# Fitting an antibody to an acidic patch on a YopX domain protein

This site on the YopX protein domain-containing protein presents acidic side chains on β-strands, bordered by loops and short helical stretches. Carboxylates are well solvated, so a binder that covers them has to make up for the water it displaces.

Target sequence: MIPFKEIKIGDFIMANNDGDIRQGEVTDINGDEKQICVDTGQEFWYELNQLSAIPLTEEQLLKLKFTKEQHEDGSVKYKKDSFRILIHSKDEFSNFEIWYRDEKRHITQPIGVHNLQNHFHDMTKVYLNEAISN

Starting antibody Fv: VH: EVQLVQSGAEVKKPGSSVKVSCKASGGSFSDSSISWVRQAPGQGLEWMGGIIPIYGPTNYAQKFQGRVTITADESTSTAYMELSSLRSEDTAVYYCARGPPGNPGSYWDSWGQGTLVTVSS VL: NFMLTQPHSVSESPGKTVTISCTRSSGDIGDSFVYWYQQRPGSAPTTVIYRNYRRPSGVPDRFSGSIDSSSNSASLTISGLKTEDEADYYCQSSDRSIRQGVFGGGTKLTVL

Structure prediction before any mutation:
Amino acid sequence: MIPFKEIKIGDFIMANNDGDIRQGEVTDINGDEKQICVDTGQEFWYELNQLSAIPLTEEQLLKLKFTKEQHEDGSVKYKKDSFRILIHSKDEFSNFEIWYRDEKRHITQPIGVHNLQNHFHDMTKVYLNEAISN
Amino acid sequence: EVQLVQSGAEVKKPGSSVKVSCKASGGSFSDSSISWVRQAPGQGLEWMGGIIPIYGPTNYAQKFQGRVTITADESTSTAYMELSSLRSEDTAVYYCARGPPGNPGSYWDSWGQGTLVTVSS
Amino acid sequence: NFMLTQPHSVSESPGKTVTISCTRSSGDIGDSFVYWYQQRPGSAPTTVIYRNYRRPSGVPDRFSGSIDSSSNSASLTISGLKTEDEADYYCQSSDRSIRQGVFGGGTKLTVL
Repeated sequence: MIPFKEIKIGDFIMANNDGDIRQGEVTDINGDEKQICVDTGQEFWYELNQLSAIPLTEEQLLKLKFTKEQHEDGSVKYKKDSFRILIHSKDEFSNFEIWYRDEKRHITQPIGVHNLQNHFHDMTKVYLNEAISN
Repeated sequence: EVQLVQSGAEVKKPGSSVKVSCKASGGSFSDSSISWVRQAPGQGLEWMGGIIPIYGPTNYAQKFQGRVTITADESTSTAYMELSSLRSEDTAVYYCARGPPGNPGSYWDSWGQGTLVTVSS
Repeated sequence: NFMLTQPHSVSESPGKTVTISCTRSSGDIGDSFVYWYQQRPGSAPTTVIYRNYRRPSGVPDRFSGSIDSSSNSASLTISGLKTEDEADYYCQSSDRSIRQGVFGGGTKLTVL
């Protein structure tokens, strides 16, 4: 479901423990066994087929401490410091833009929260986890 | 709340072995990692190795490979560290530490009180 | 293996802010979580920061952790410094590829 190479320490993902599916944070990675340790309130090791993305939505962005700016043309901008996400029409997360200062990326398919975390760090050099901690 | 209680201080001769125990209470033992960390007098912390009972094998620091043996007894919620071929430089306080069932070298949320092991002739 | 390098000592006055660095010698600091431990003389260490940024219950919010990818380092920051903060501080991480725990050399914090 999620490619192993996309998973980083600190990513937020969904973990399925015998039908009990919960959001959690990646706490460890075993490259040799392709297993991922996830803390959903308790830490367990999971196989890749037990893991899935948390879909990126407005609800998730607000939990990640983005602030919302509604525009008259129907677009919505989500802001965190100098990082910006532009959603061209309400709740349309399949074709949107992200940017930090002079760097802009066009996202042409739905992504997970972990994908946003990776973009945020790659572009700002700050981990999104740090920006919402404390 | 997890509590870790270690065995008492020991005085050993060079060439002998020591086995330190670490009993956990107030939490699940099998759902955790137990690591051993030592501190020579006036020195920093040094990771020795650890065990993750639910996933199996132990990991040992390269420096101690061949001299250290870490085991766990789930029925008593007790981990053990045995260090053989003792030398004077092995004089240190030995701590056990407990963390989640990830890599035993990565995170500890509880520490034992420490066990002083003195190696002298 | 990589090493974690800390300053040997730092000092600062009560009420001020101190930052203790922890620089990783090879590989990316973000590949593994960094943890910070406080150790007072004669006592076992206690965790003051886990998973880079988080505080365990009971640790004052004047303790914070950060990661700087450009300098390949982690930092422990203590604001509103108090005399009770005088202790040794250790950073710790792991080399996940070989499953080895790695401690920094420790930093003696003096509050003057």

Every structure and binding effect here is computed rather than measured. Binder residues are marked HC (heavy chain) or LC (light chain), and unmarked residues belong to the target. Numbering is sequential along each chain. Each mutant is compared with the parent sequence, meaning the best design so far.

## 1. LC p.Arg96Gly/p.Arg99Ser

In CDR-L3, LC Arg96 rests against Ile9 and hydrogen-bonds to the Ile29 backbone, while LC Arg99 grazes Asn30. The predicted call on this pair: far worse. No reliable complex emerges. Removing positive charge near an acidic surface is a plausible cause, but the mutations cannot be judged separately.

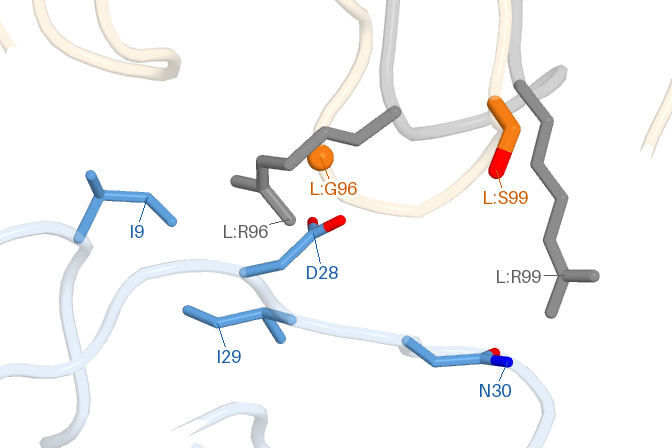
LC p.Arg96Gly/p.Arg99Ser overlaid on the parent pose, with old side chains gray, new ones orange, and target Ile9, Asp28, Ile29 and Asn30 blue. These views use one predicted model apiece and draw its polar contacts as dashes; the text goes by what most predictions agree on, which may be fewer bonds.

## 2. LC p.Arg96Tyr

Here LC Arg96, the partner of Ile9 and Ile29, changes alone. Bearing tyrosine, the binder is predicted to bind far less strongly. Its placement is uncertain. A ring could pack against isoleucine, so the loss suggests that arginine's charge or flexible hydrogen-bonding reach matters.

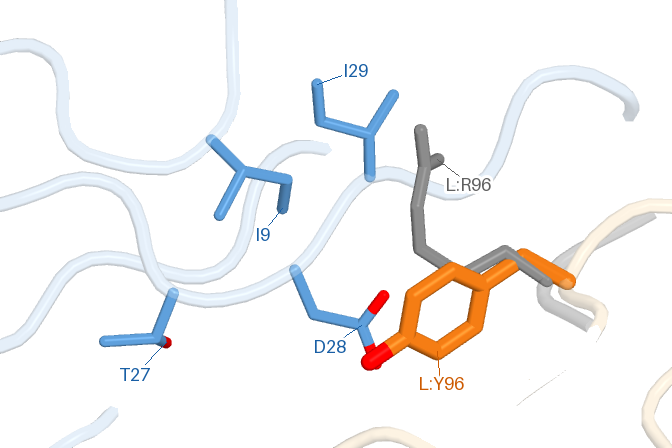
LC p.Arg96Tyr overlaid on the parent pose near Ile9, Thr27, Asp28 and Ile29.

## 3. LC p.Ser94Leu

LC Ser94, in CDR-L3, has no persistent target contact. If you make it leucine, predicted binding goes up, and this mutant becomes the parent sequence. The leucine only brushes Asp28. Elsewhere, LC Phe33 gains packing against Glu25 and LC Tyr53 leaves Tyr127. The benefit may be indirect, with the larger side chain settling neighboring loops.

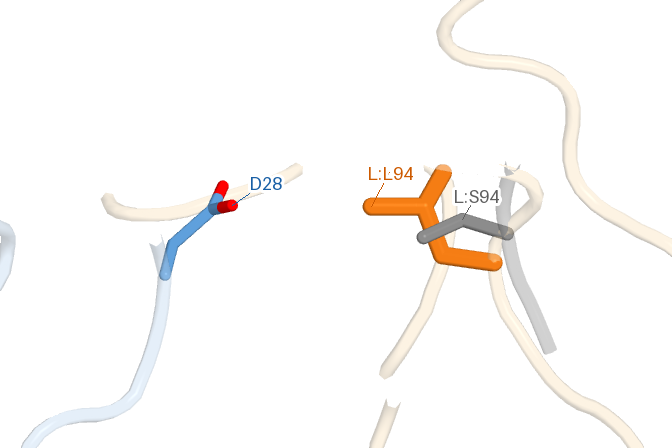
LC p.Ser94Leu beside Asp28.

## 4. LC p.Phe33Tyr/p.Arg54Asn

LC Phe33 in CDR-L1 covers Ile9, Gly10, Glu25 and Thr27. LC Arg54 in CDR-L2 forms a salt bridge with Glu25 and leans on Ser133. With both modified, predicted affinity falls sharply. The model finds no dependable pose. A buried hydroxyl, a lost charge pair or both could be responsible.

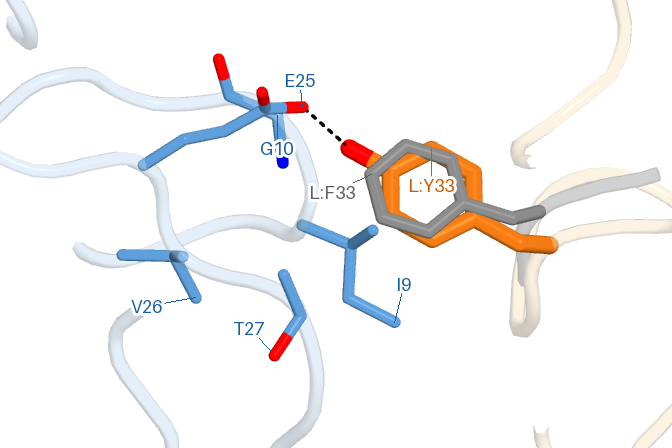
LC p.Phe33Tyr with Ile9, Gly10, Glu25 and Thr27.

## 5. LC p.Arg51Gln

LC Arg51, in CDR-L2, forms salt bridges with Glu25, Asp39 and Glu43 and lies against Thr27. The glutamine form is predicted to perform far worse than the parent sequence. It cannot be placed with confidence. Glutamine donates hydrogen bonds but is neutral, so it probably leaves these clustered carboxylates uncompensated.

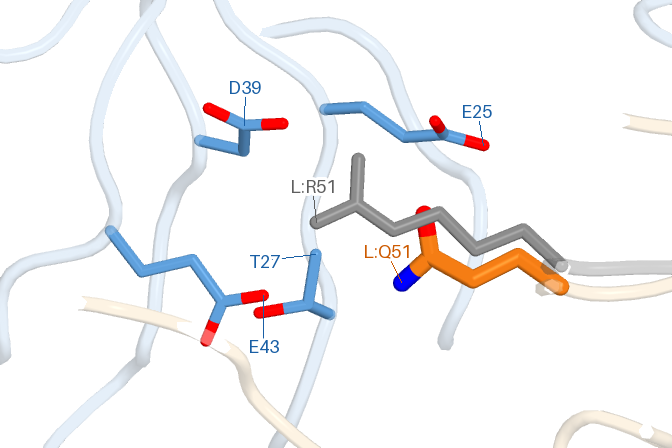
LC p.Arg51Gln overlaid on the parent pose among Glu25, Thr27, Asp39 and Glu43.

## 6. LC p.Arg54His

This mutation isolates LC Arg54, which pairs with Glu25 and touches Ser133. The computed verdict on histidine: far worse. No convincing binding geometry remains. Shorter and mostly uncharged at neutral pH, histidine is unlikely to sustain the salt bridge.

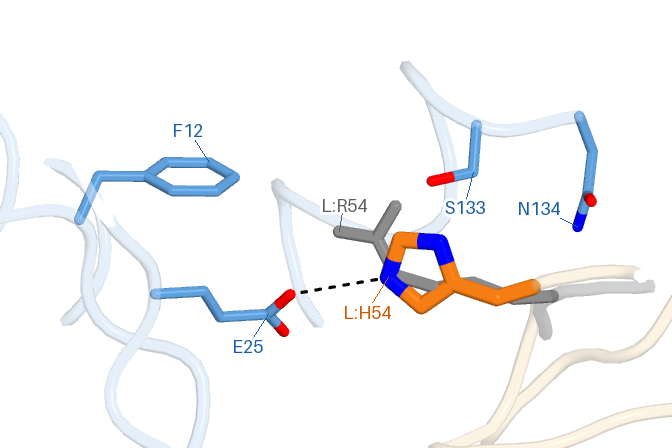
LC p.Arg54His with Phe12, Glu25, Ser133 and Asn134.

## 7. LC p.Tyr53Thr/p.Arg54Lys

LC Tyr53 lies along Asn129, Glu130 and Ser133 and makes a backbone hydrogen bond to Asn134, while LC Arg54 pairs with Glu25. Carrying both substitutions, the binder is expected to bind much more weakly. The pose is unresolved although the charge is kept, which points to the missing ring, the missing guanidinium group or both.

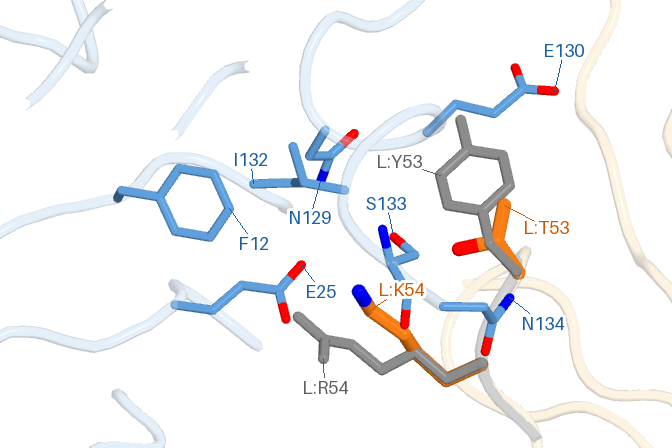
LC p.Tyr53Thr/p.Arg54Lys overlaid on the parent pose near Glu25, Asn129, Glu130, Ser133 and Asn134.

## 8. LC p.Arg55Thr

LC Arg55, in CDR-L2, meets the terminal Asn134 through packing and a backbone hydrogen bond. If you put threonine here, predicted binding stays about level, and the parent sequence is kept. Threonine makes no lasting contact, and LC Tyr53 also loses its bond to Asn134. Chain ends are often mobile, which may explain why these contacts seem worth little.

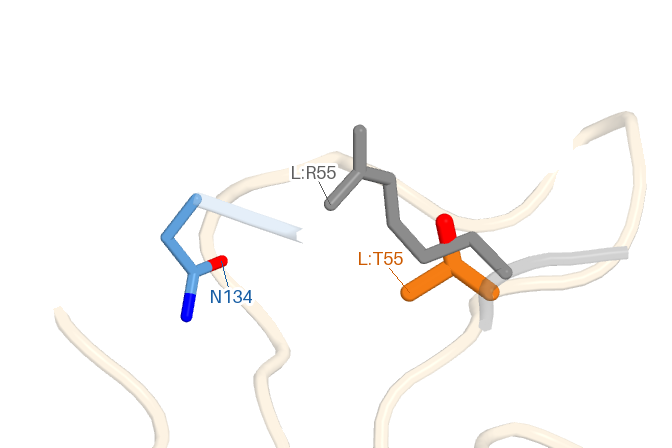
LC p.Arg55Thr beside Asn134.

## 9. HC p.Asn103Ser

In the parent sequence, HC Asn103 of CDR-H3 only skims Asp28. Through the change to serine, modelled affinity rises, and the mutation is carried forward. HC Ser103 makes a backbone hydrogen bond to Asp28 and HC Pro101 gains one to Trp45, while LC Tyr53 leaves Asn129. A smaller side chain may let the loop sit closer to the target's strands.

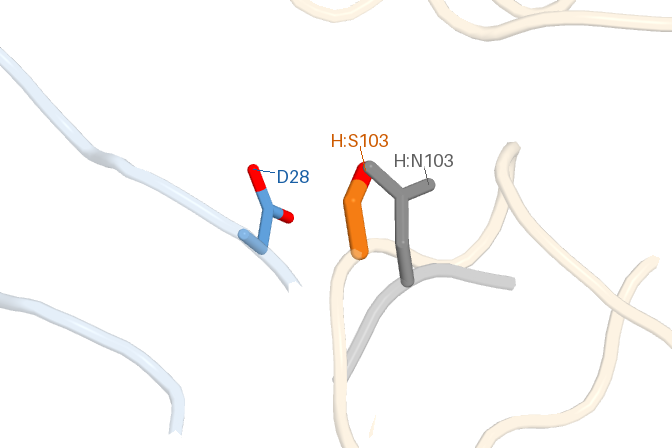
HC p.Asn103Ser beside Asp28.

## 10. LC p.Tyr53Ser

LC Tyr53 now lies against Glu130 and Ser133 and keeps its backbone bond to Asn134. Against the target, the serine form is predicted to do worse than the parent sequence. Both LC Ser53 and LC Asn52 hydrogen-bond to Glu130, but the bonds from HC Asp31 to Gln42 and HC Gly102 to Glu43 disappear. The new polar contacts apparently cannot replace the ring's broad surface.

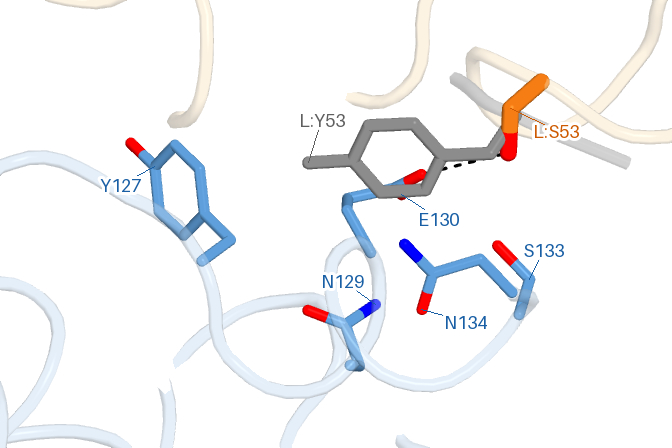
LC p.Tyr53Ser with Tyr127, Asn129, Glu130, Ser133 and Asn134.

## 11. LC p.Tyr53Asn

The same ring over Glu130 and Ser133 now gives way to an amide. The predicted call: worse. LC Asn53 touches Glu130 and hydrogen-bonds to its backbone, but LC Arg54 leaves Ser133 and LC Phe33 leaves Glu25. As with serine, the result suggests that aromatic bulk helps seat the wider interface.

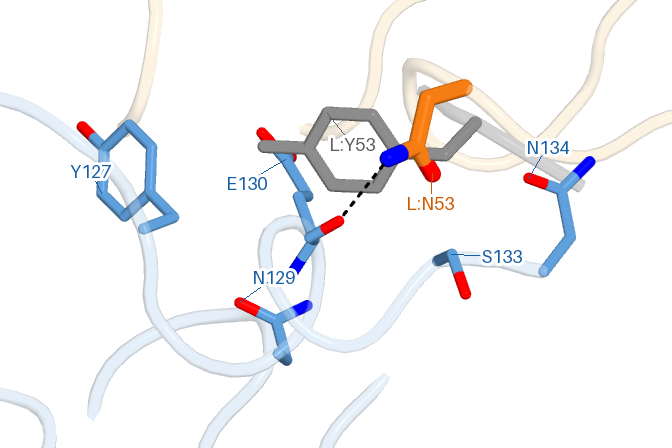
LC p.Tyr53Asn with Tyr127, Asn129, Glu130, Ser133 and Asn134.

## 12. LC p.Gly101Arg

LC Gly101, late in CDR-L3, makes no regular contact with the target. With arginine there, the binder is predicted to bind far less strongly. No trustworthy pose is found, and direct contacts do not explain why. The loop may need glycine's small size or backbone freedom.

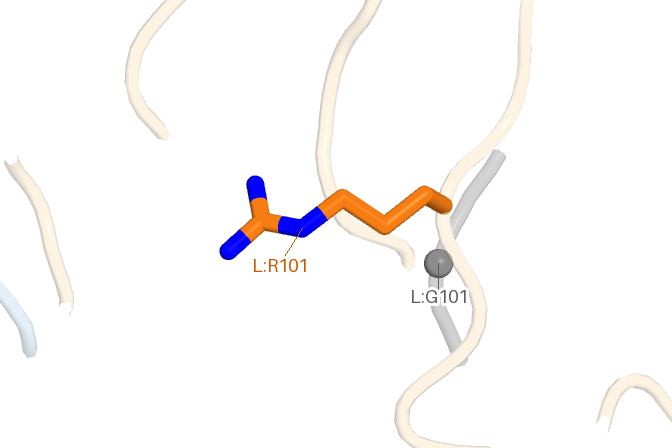
LC p.Gly101Arg, with no target residue near enough to draw.

## 13. HC p.Gly102Gln/LC p.Arg99Tyr

HC Gly102 makes a backbone hydrogen bond to Glu43. LC Arg99 now forms a salt bridge with Asp28 and bonds to the Ile29 backbone. If you make both mutations, expected binding drops steeply. The complex is poorly defined. Glutamine could crowd CDR-H3 against the target, and tyrosine gives up a charge pair, but neither effect is isolated.

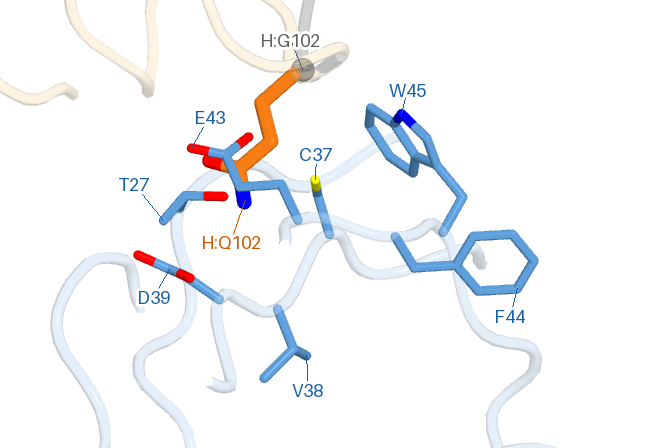
HC p.Gly102Gln overlaid on the parent pose near Cys37, Asp39, Glu43, Phe44 and Trp45.

## 14. HC p.Ser30Arg/p.Pro57Thr

Neither HC Ser30 in CDR-H1 nor HC Pro57 in CDR-H2 consistently touches the target. With these modifications, predicted affinity rises, and both enter the parent sequence. The new residues make no stable contact either. HC Tyr55 gains a hydrogen bond to the Trp45 backbone and LC Arg96 one to the Ile29 backbone, while HC Asp31, HC Pro101 and HC Ser103 lose theirs. Long-range attraction or a reshaped CDR-H2 may contribute, though neither mutation can be credited alone.

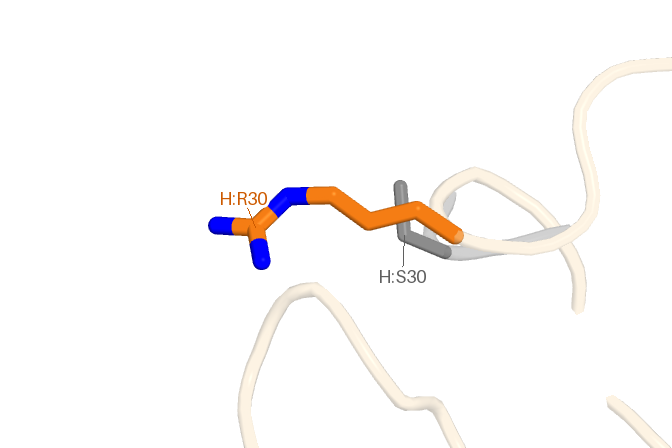
HC p.Ser30Arg, with no target residue near enough to draw.

## 15. HC p.Ile54Thr/LC p.Arg55Lys

HC Ile54, in CDR-H2, lightly touches Phe44, and LC Arg55 holds Asn134. This form is computed to perform far worse than the parent sequence. Neither replacement keeps its contact, and the bonds from HC Tyr55 to Trp45 and LC Tyr53 to Asn134 are lost. Since LC p.Arg55Thr is tolerated, suspicion falls on the HC mutation, but lysine need not behave like threonine.

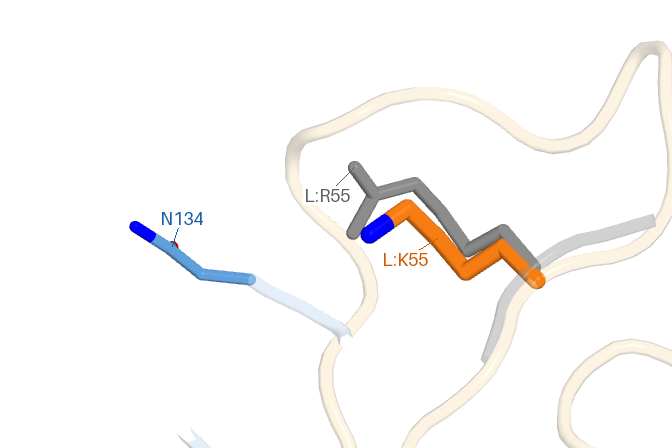
LC p.Arg55Lys beside Asn134.

## 16. LC p.Asp31Ile/p.Arg54Lys

LC Asp31, in CDR-L1, just reaches Ile9, while LC Arg54 engages Glu25 and Ser133. The model's call: far worse. Isoleucine still only grazes Ile9, and lysine keeps the salt bridge but not the Ser133 contact. Contacts also shift elsewhere, with HC Gly102 losing its bond to Glu43. Arginine's shape may matter as well as its charge, although lysine is never tested alone.

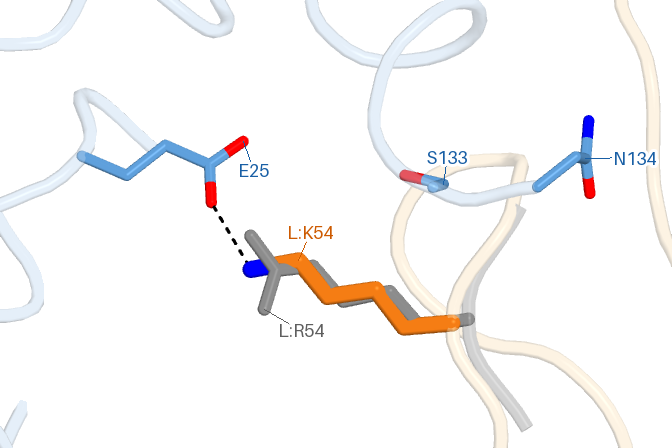
LC p.Arg54Lys with Glu25, Ser133 and Asn134.

## 17. HC p.Ser103Arg/LC p.Asp31Pro

HC Ser103 now makes only glancing contact with Asp28, as LC Asp31 does with Ile9. Bearing arginine and proline, the binder is predicted to bind much less strongly. No reliable pose results. Arginine may be too large where serine fits, or proline may distort CDR-L1.

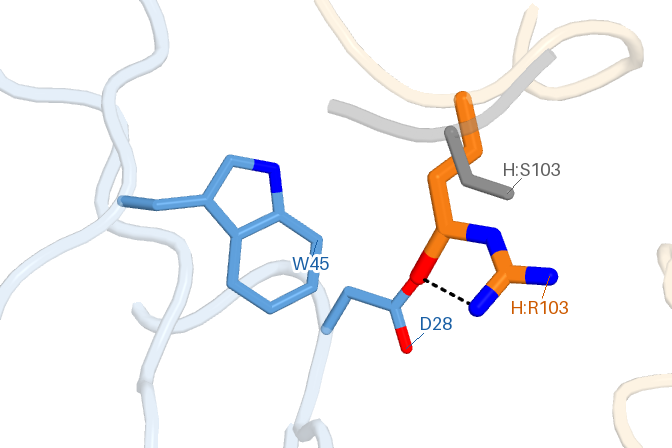
HC p.Ser103Arg overlaid on the parent pose near Asp28 and Trp45.

## What this target wants from a binder

The best design combines LC p.Ser94Leu with HC p.Ser30Arg/p.Pro57Thr/p.Asn103Ser. It is predicted to bind far better than the start, and its interface is modelled with confidence.

Final sequence: VH: EVQLVQSGAEVKKPGSSVKVSCKASGGSFRDSSISWVRQAPGQGLEWMGGIIPIYGTTNYAQKFQGRVTITADESTSTAYMELSSLRSEDTAVYYCARGPPGSPGSYWDSWGQGTLVTVSS VL: NFMLTQPHSVSESPGKTVTISCTRSSGDIGDSFVYWYQQRPGSAPTTVIYRNYRRPSGVPDRFSGSIDSSSNSASLTISGLKTEDEADYYCQSLDRSIRQGVFGGGTKLTVL

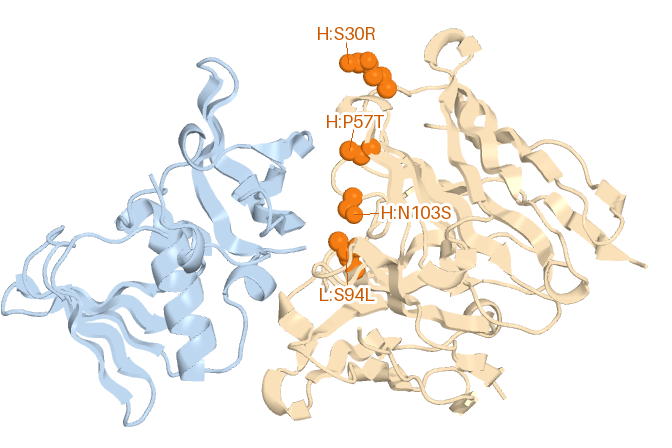
The final complex, with the target pale blue, the binder pale orange and side chains that differ from the start as orange spheres.

The predictions favor arginines placed precisely along the acidic strands: LC Arg51 among Glu25, Asp39 and Glu43, LC Arg54 at Glu25, and LC Arg96 at Ile9 and the Ile29 backbone. Single mutations support each of these, as well as the aromatic LC Tyr53 over Glu130 and Ser133. LC Phe33 over Ile9 and Gly10 and LC Arg99 at Asp28 also look worth keeping, though their evidence comes only from paired mutations.

On the heavy chain, the models favor small residues at HC 102 and HC 103, where CDR-H3 approaches Glu43, Trp45 and Asp28, and they place HC Tyr55 against Trp45. Predicted gains come from positions with little direct contact, perhaps by adjusting how the loops sit, while LC Arg55 can give up its contacts at little cost.

The predictions argue against neutralizing the central arginines, assuming lysine can stand in for them, or trading the ring of LC Tyr53 for a small polar group. They also discourage adding positive charge indiscriminately: even against this acidic surface, LC 101 is better left as glycine than changed to arginine.